# Editing a nanobody against a PilZ domain-containing protein

The nanobody covered a patch of beta strands and adjoining loops on its target, a PilZ domain-containing protein from Planctomycetota. The strands offered exposed phenylalanines among smaller residues, and one loop carried a leucine next to acidic side chains. All structures and binding outcomes here came from computation, and nothing was measured.

Target sequence: MTTHDETVHGTGFISSTLSISGGSPLDGSATLFQLDGERFGEMHSLVELAISDQALEGRTAAPLSAGAAVSLGFEAPGTPARHGEVVKCDPCGEGWRIGIRLADAA

Starting nanobody: DVQLVESGGGVVQPGGSLRLSCVASGYTSGIYAMGWYRQAPGKEREKVAHIRRLGRISYADSAKGRFTISRDESKNTVYLQMNSLRPEDTAAYYCRAFDIVLFAQYWGQGTLVTVSS

This is the structural model for those sequences.
Amino acid sequence: MTTHDETVHGTGFISSTLSISGGSPLDGSATLFQLDGERFGEMHSLVELAISDQALEGRTAAPLSAGAAVSLGFEAPGTPARHGEVVKCDPCGEGWRIGIRLADAA
Amino acid sequence: DVQLVESGGGVVQPGGSLRLSCVASGYTSGIYAMGWYRQAPGKEREKVAHIRRLGRISYADSAKGRFTISRDESKNTVYLQMNSLRPEDTAAYYCRAFDIVLFAQYWGQGTLVTVSS
């Protein structure tokens, strides 16, 4: 395991600004699928993850629409897929900071 | 796992019609959506149409008004009715399914559609 001062890859500034209340850093990336609309089936990588029972934050290269229904798969072992809704998409450097409200785990 | 098998492709003249079928088998209970993609020679694969749980449908602009996607849930089958076919519709057509429980996607092997006079 690397011993970076941050728990995610990338710049320390981005890691320190992507925390969610009550959330914890999650190692590895996530893959996001768009579940509806004209962008159905698009896949996006999310990095610099922070997760709680109710929310996920991460960074992606392309913008996502607020309100988009999404599914998420995680690189981290033992982390089951989740689904939810995009609630935040803010510019962050050359990419976007994404906030996702998670549906209850099944 | 899920297996997808397409059928219904062929050679038709411009203005003609074809109906593609995609049969899903295996553990289908987690499938959230099924749809059709196509890839012409030298081009990227593109979405054509999809249908998700509760019957919500979406079409690419190139398909609107000419193609109709539908599903027979009793047979785990999704159809693409293609009308008013044009030479630019010539492509391999692939069925795709998403399993929301396993976070998995599945592709069929494809069926060829050739529109030529």
């Amino acid at each position: 395991m690397t011993t970076h001062d941050e728990t995610v890859h990338g710049t320390g500034f981005i890691s320190s600004t992507l925390s969610i209340s009550g959330g914890s850093p999650l190692d590895g990336s996530a893959t996001l699928f768009q579940l509806d609309g004209e962008r159905f089936g698009e896949m996006h990588s999310l990095v610099e993850l922070a997760i709680s029972d109710q929310a996920l934050e991460g960074r992606t290269a392309a913008p996502l629409s607020a309100g988009a229904a999404v599914s998420l798969g995680f690189e981290a072992p033992g982390t089951p897929a989740r689904h939810g809704e995009v609630v935040k998409c803010d510019p962050c450097g050359e990419g976007w900071r994404i906030g996702i409200r998670l549906a209850d785990a099944a | 796992d899920v297996q997808l098998v397409e059928s219904g492709g062929g050679v038709v003249q411009p203005g003609g019609s074809l109906r593609l079928s995609c049969v899903a088998s295996g553990y289908t209970s987690g499938i959230y959506a099924m749809g059709w993609y196509r890839q012409a020679p030298g081009k990227e694969r593109e979405k054509v149409a999809h249908i998700r749980r509760l019957g919500r449908i979406s079409y690419a602009d190139s398909a609107k008004g000419r193609f109709t996607i539908s599903r027979d849930e009793s047979k785990n089958t999704v159809y693409l009715q293609m009308n008013s076919l044009r030479p630019e519709d010539t492509a391999a057509y692939y069925c795709r399914a998403f399993d929301i429980v396993l976070f998995a996607q599945y592709w069929g092997q494809g069926t060829l559609v050739t529109v030529s006079s």

Residues are numbered sequentially along each chain, not by an antibody scheme. Target residues are labelled as such, and all others belong to the nanobody.

At the start, Y32 in CDR1 lay against target L35, while A33 and the CDR2 residue H50 met target F40. R52 formed a salt bridge with target D36, and framework K47 hydrogen-bonded to the backbone of target E38 and F40. In CDR3, R96 bonded to the backbone of target G41, and F98, I100 and F103 supplied nonpolar contacts. Each mutant was built from and compared with the parent, the best design up to that point.

## 1. I100R+F103D

I100R+F103D was predicted to be very harmful. In the parent, I100 rested on target L35 and H83, and F103 spread across target T31, F33, S71, L72 and G73. The mutant could not be placed reliably on the target. Burying a charge costs favorable interactions with water, so either edit may have suited this largely uncharged patch poorly.

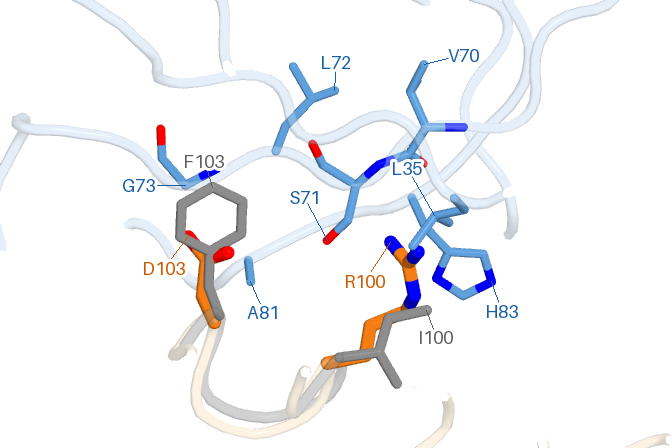
I100R+F103D laid onto the parent's pose near target L35, S71, G73 and H83, with old side chains gray, new ones orange and target residues blue. Here and below, any dashes link polar atoms that lie close in one sampled model; the text follows the consensus of the predictions, so the two can differ.

## 2. F98W+F103L

With F98W+F103L, predicted binding was sharply reduced. Both CDR3 phenylalanines had touched target F33, and no dependable pose remained after their replacement. The edits preserved hydrophobic character but changed shape, since tryptophan is larger and leucine lacks a flat ring. Either crowding or lost coverage could have been responsible.

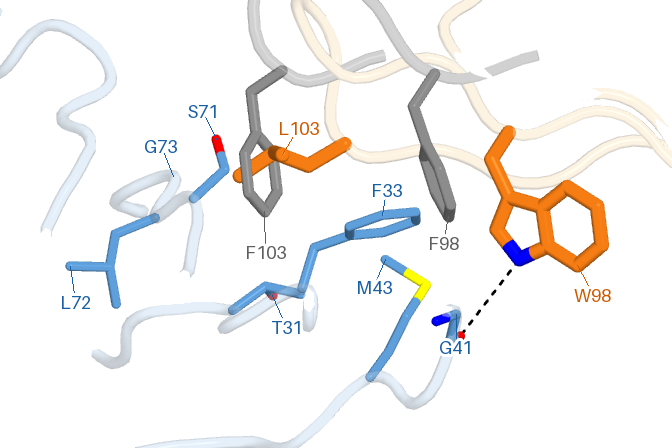
F98W+F103L beside target T31, F33, M43 and S71.

## 3. Q105D

Q105D was predicted to be very helpful, and this mutant became the parent. Position 105 in CDR3 only grazed target M43, whether it held glutamine or aspartate. Elsewhere, R52 lost its salt bridge to target D36 and now lay against target F40. These contacts did not explain the gain. An indirect effect on the CDR3 loop was one possibility.

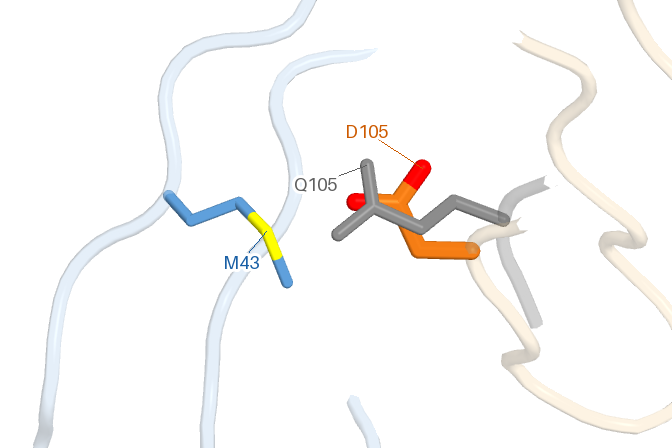
Q105D near target M43.

## 4. R52F+I100T

Predicted binding was greatly reduced by R52F+I100T, and the Q105D parent was kept. R52 had leaned on target F40 and I100 on target L35, but the mutant's position was uncertain. Phenylalanine removed hydrogen-bond donors beside the target's acidic loop, while threonine offered less nonpolar surface to the leucine. Their effects could not be separated.

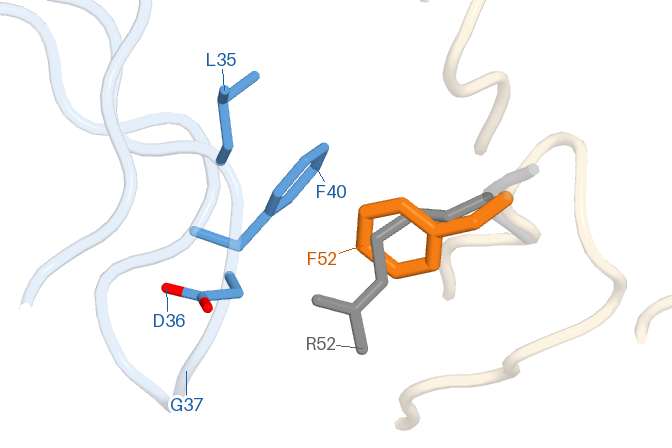
R52F+I100T laid onto the parent's pose near target L35, D36 and F40.

## 5. F98S+F103H

The pair F98S+F103H was predicted to be strongly harmful. In this parent, F98 contacted target F33 and S71, and the footprint of F103 included target M43. No convincing complex was found for the mutant. Serine removed one ring and histidine made the other smaller and more polar, which probably left target F33 poorly covered.

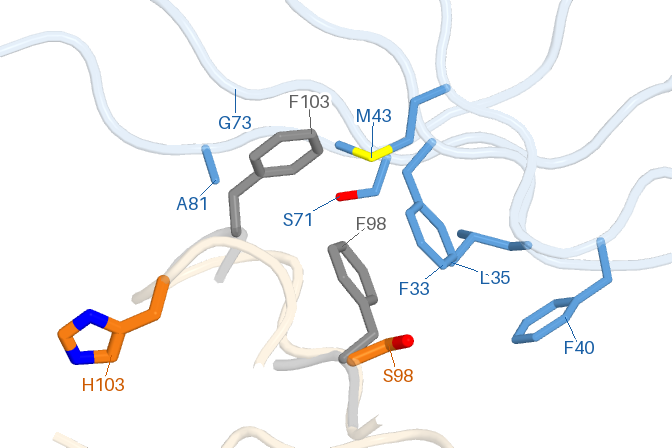
F98S+F103H laid onto the parent's pose near target F33, M43, S71 and G73.

## 6. R96G+F98L

For R96G+F98L, predicted binding was much reduced. R96 had lain against target F33 and bonded to the backbone of target G41, while F98 met target F33 and S71. The mutant had no reliable pose. Glycine can supply neither of arginine's side-chain contacts and may loosen the base of CDR3, although the ring lost at 98 could also have mattered.

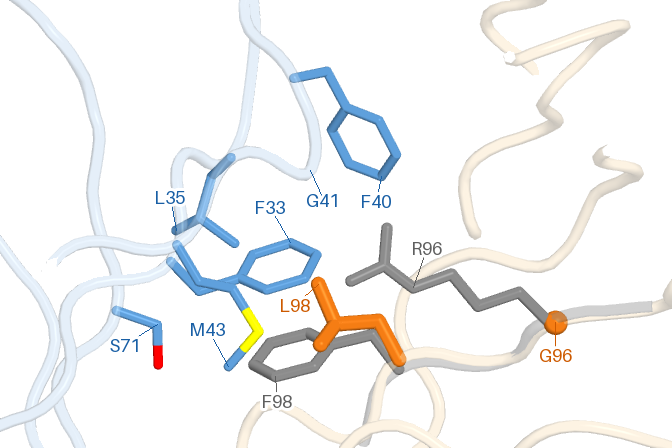
R96G+F98L laid onto the parent's pose near target F33, G41 and S71.

## 7. F103M

F103M alone was predicted to be very harmful. The broad contact with target T31, F33, M43 and S71 through G73 gave way to an uncertain pose. Methionine is hydrophobic and similar in volume, but it is flexible and has no ring. This single edit suggested that the site favored a rigid, flat, nonpolar face, consistent with the earlier mutants carrying aspartate, leucine or histidine there.

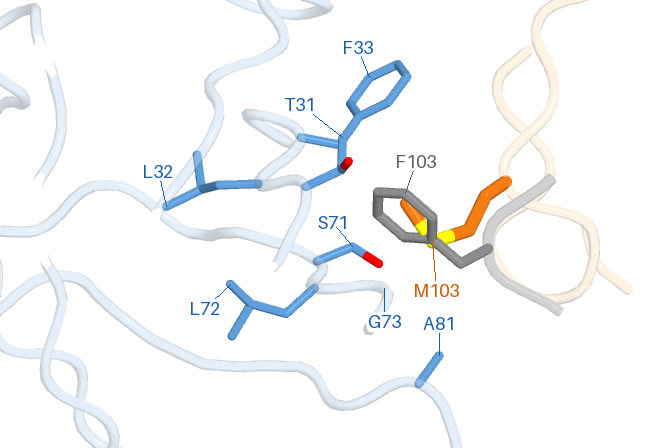
F103M beside target T31, F33, S71, L72 and G73.

## 8. Y32H+L102I

Y32H+L102I substantially reduced predicted binding. Y32 had touched target L35 and F40 and hydrogen-bonded to the backbone of target L35, whereas L102 in CDR3 had no consistent partner. The mutant could not be positioned with confidence. The shorter histidine was the more obvious suspect, but a beta-branched isoleucine might have altered the loop leading to F103.

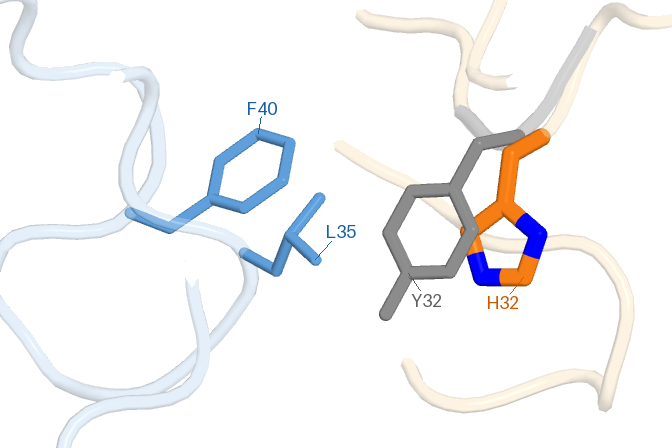
Y32H laid onto the parent's pose near target L35 and F40.

## 9. A33M+F103I

Together, A33M+F103I were predicted to be highly harmful. The small A33 had sat against target F40, and F103 had covered its usual patch on the strands. No trustworthy pose emerged. Methionine may have crowded target F40, but the loss of the ring at 103 could have been enough, so little was learned about position 33.

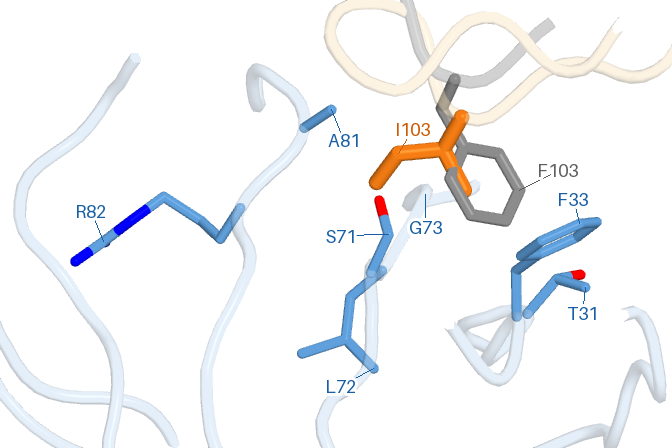
F103I laid onto the parent's pose near target T31, F33, S71 and G73.

## 10. Y32F+R52F

Predicted binding was heavily reduced with Y32F+R52F. Both original residues had contacted target F40, and Y32 had also bonded to the backbone of target L35. The mutant lacked a well-defined pose. Both edits stripped polar groups from beside a loop with exposed backbone, a plausible cost. R52F had also appeared in mutant 4, so the missing tyrosine hydroxyl could not be singled out.

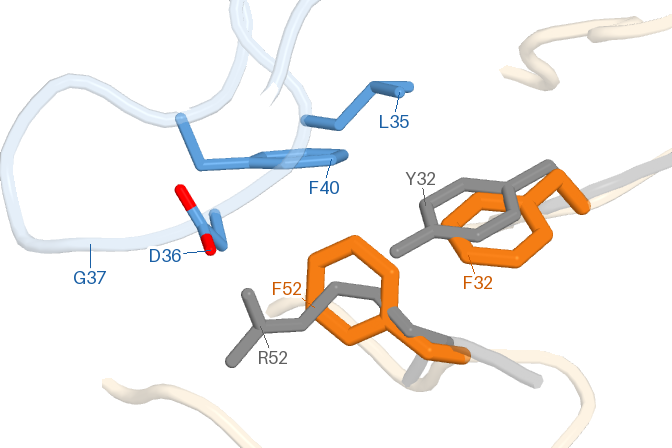
Y32F+R52F laid onto the parent's pose near target L35, D36, G37 and F40.

## 11. R52N+F98H

R52N+F98H greatly improved predicted binding, and both edits joined Q105D in the new parent. Where R52 had rested on target F40, N52 hydrogen-bonded to the backbone of target L35. H98 retained the contacts with target F33 and S71, reached target L35 and added a hydrogen bond to target S71.

Nearby, H50 touched target D36 and R56 formed a salt bridge with it. Y32 and R96 lost their backbone bonds, and Y32 left target F40. Asparagine seemed well suited to the loop's backbone, and histidine offered a ring that could also bond to serine, but neither edit could take the credit alone.

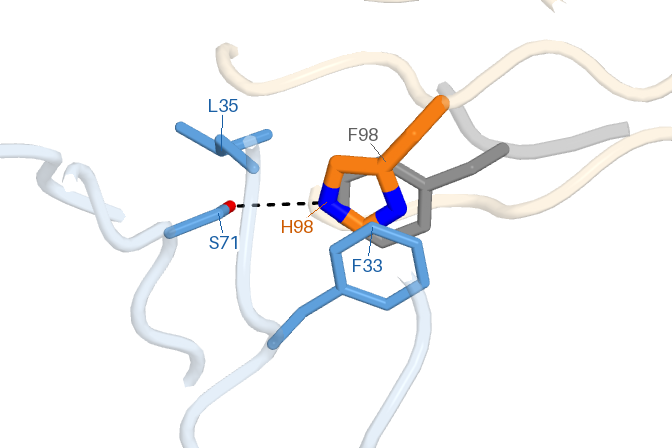
F98H beside target F33, L35 and S71.

## 12. H50W+I57T

H50W+I57T was predicted to be helpful and was carried forward. H50 had contacted target D36 and F40, whereas W50 lay across target F33, F40 and G41. Position 57, also in CDR2, had no lasting contact before or after.

N52 and S58 gained contact with target F40, and S58 exchanged its packing against target G37 for a backbone hydrogen bond. R96 eased away from target F33, and H98 from target L35. A broad indole bridging the target's phenylalanines was the likeliest source of the gain, though it was not tested without I57T.

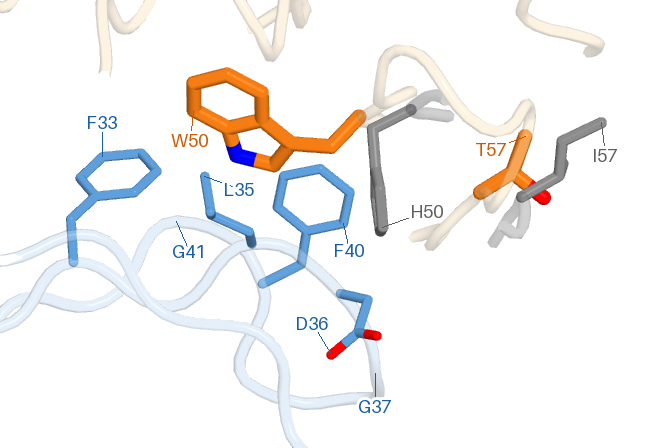
H50W+I57T near target F33, D36, F40 and G41.

## 13. S58Y

S58Y was predicted to be harmful and was dropped. Serine had bonded to the backbone of target G37 and touched target F40, while tyrosine lay against target G37 and E38. R96 regained target F33, but W50 lost target F33 and G41, and N52 lost its bond to target L35. The larger side chain appeared to shift CDR2 out of its fit.

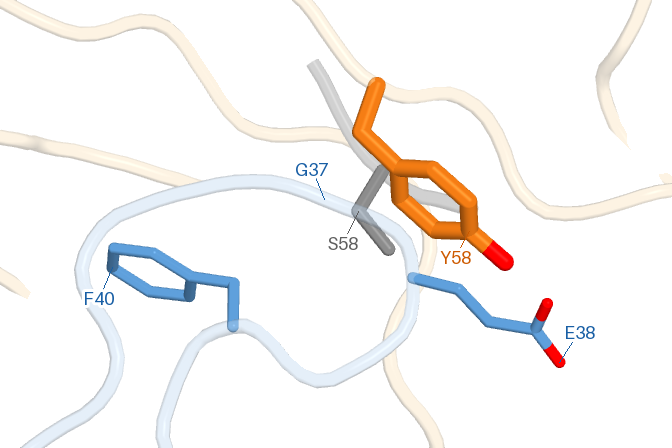
S58Y beside target G37, E38 and F40.

## 14. I51E+D105E

I51E+D105E left predicted binding essentially unchanged, so the parent stayed. Position 51 in CDR2 only brushed target F40 with either residue. The longer E105 rested on target F33 and M43, which D105 had scarcely reached. The extra contact brought no net gain, although the two edits might have offset each other.

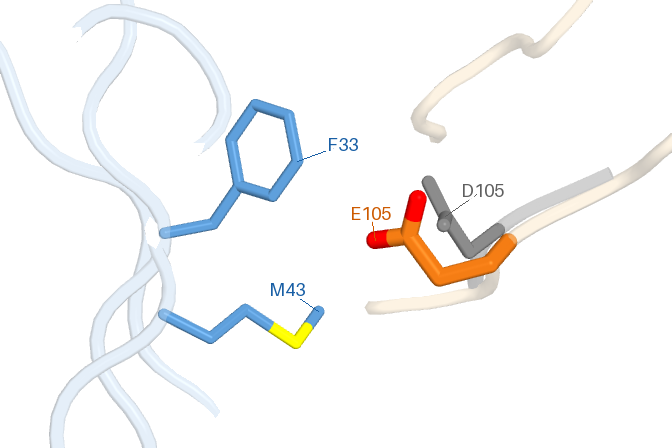
D105E near target F33 and M43.

## 15. D105P

With D105P, predicted binding was severely reduced. Proline lost the faint contacts with target F33 and M43, and H98 no longer packed against target S71. S58 gained a bond to the backbone of target E38, and F103 reached target M43. These small shifts hardly explained so large an effect. Proline removes the charge and restricts the backbone, either of which might have disturbed CDR3.

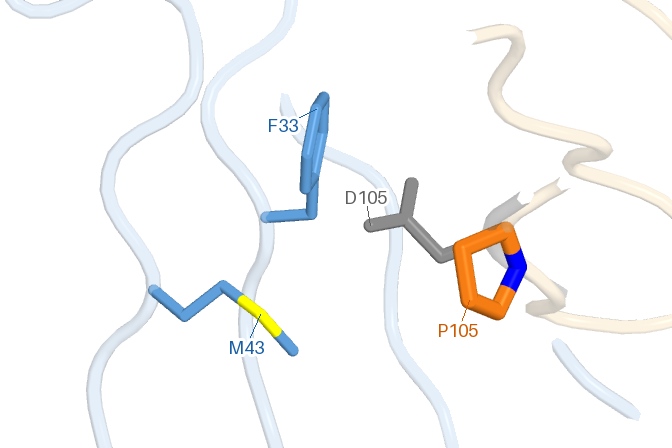
D105P near target F33 and M43.

## 16. Y32W+R96D

Y32W+R96D was predicted to be very harmful and was not kept. W32 held the contact with target L35 and added a bond to its backbone. D96 lost the light contacts that R96 had made with target F33, G41 and M43.

Elsewhere, K47 lost its backbone bonds to target E38 and F40. N52 bonded to target D36, while R56 moved its packing from target D36 to target G37 and F40. Either the bulkier ring or the charge reversal may have driven this rearrangement.

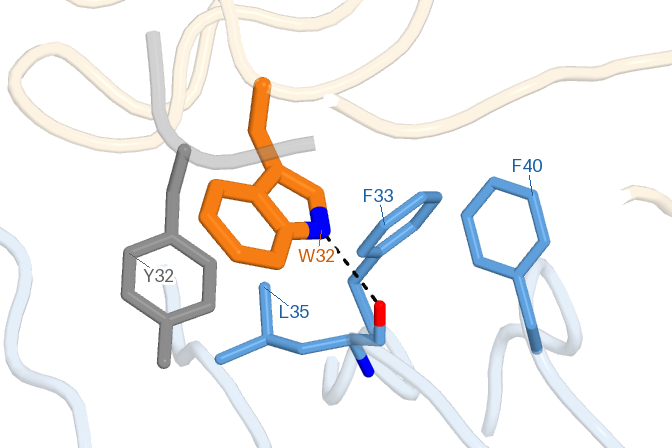
Y32W beside target F33, L35 and F40.

## The resulting design

The best design was mutant 12, carrying H50W+R52N+I57T+F98H+Q105D. Its predicted binding was greatly improved over the start, and its interface was modelled with confidence.

Final nanobody: DVQLVESGGGVVQPGGSLRLSCVASGYTSGIYAMGWYRQAPGKEREKVAWINRLGRTSYADSAKGRFTISRDESKNTVYLQMNSLRPEDTAAYYCRAHDIVLFADYWGQGTLVTVSS

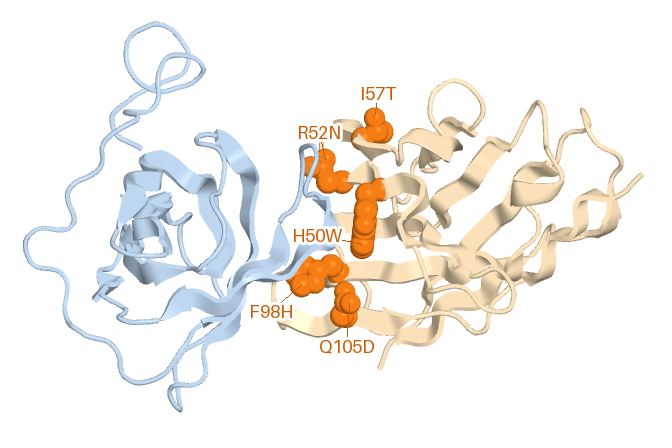
The whole final complex, with the target pale blue, the nanobody pale orange and side chains that differ from the start as orange spheres.

## What this target wants from a binder

The predictions favored rings over the target's exposed strands. Phenylalanine at 103, covering target T31, F33 and S71 through G73, was the clearest preference. In the best design, tryptophan at 50 spanned target F33 and F40, and histidine at 98 combined packing with a bond to target S71. Y32 and I100 supplied nonpolar surface for target L35, and the small A33 met target F40.

Along the target's loop from L35 to F40, the predictions favored polar partners. Compact N52 and S58 bonded to its backbone, as did framework K47, while R56 paired with target D36. At the edge of the interface, they favored aspartate at 105, with glutamate apparently tolerated.

Single edits argued against methionine at 103, a bulky tyrosine at 58 and proline at 105. Paired edits suggested, less firmly, avoiding other replacements for F103, phenylalanine at 52, polar residues at 100, and changes to Y32 or R96. Added contacts did not reliably improve predicted binding, especially when they displaced existing ones.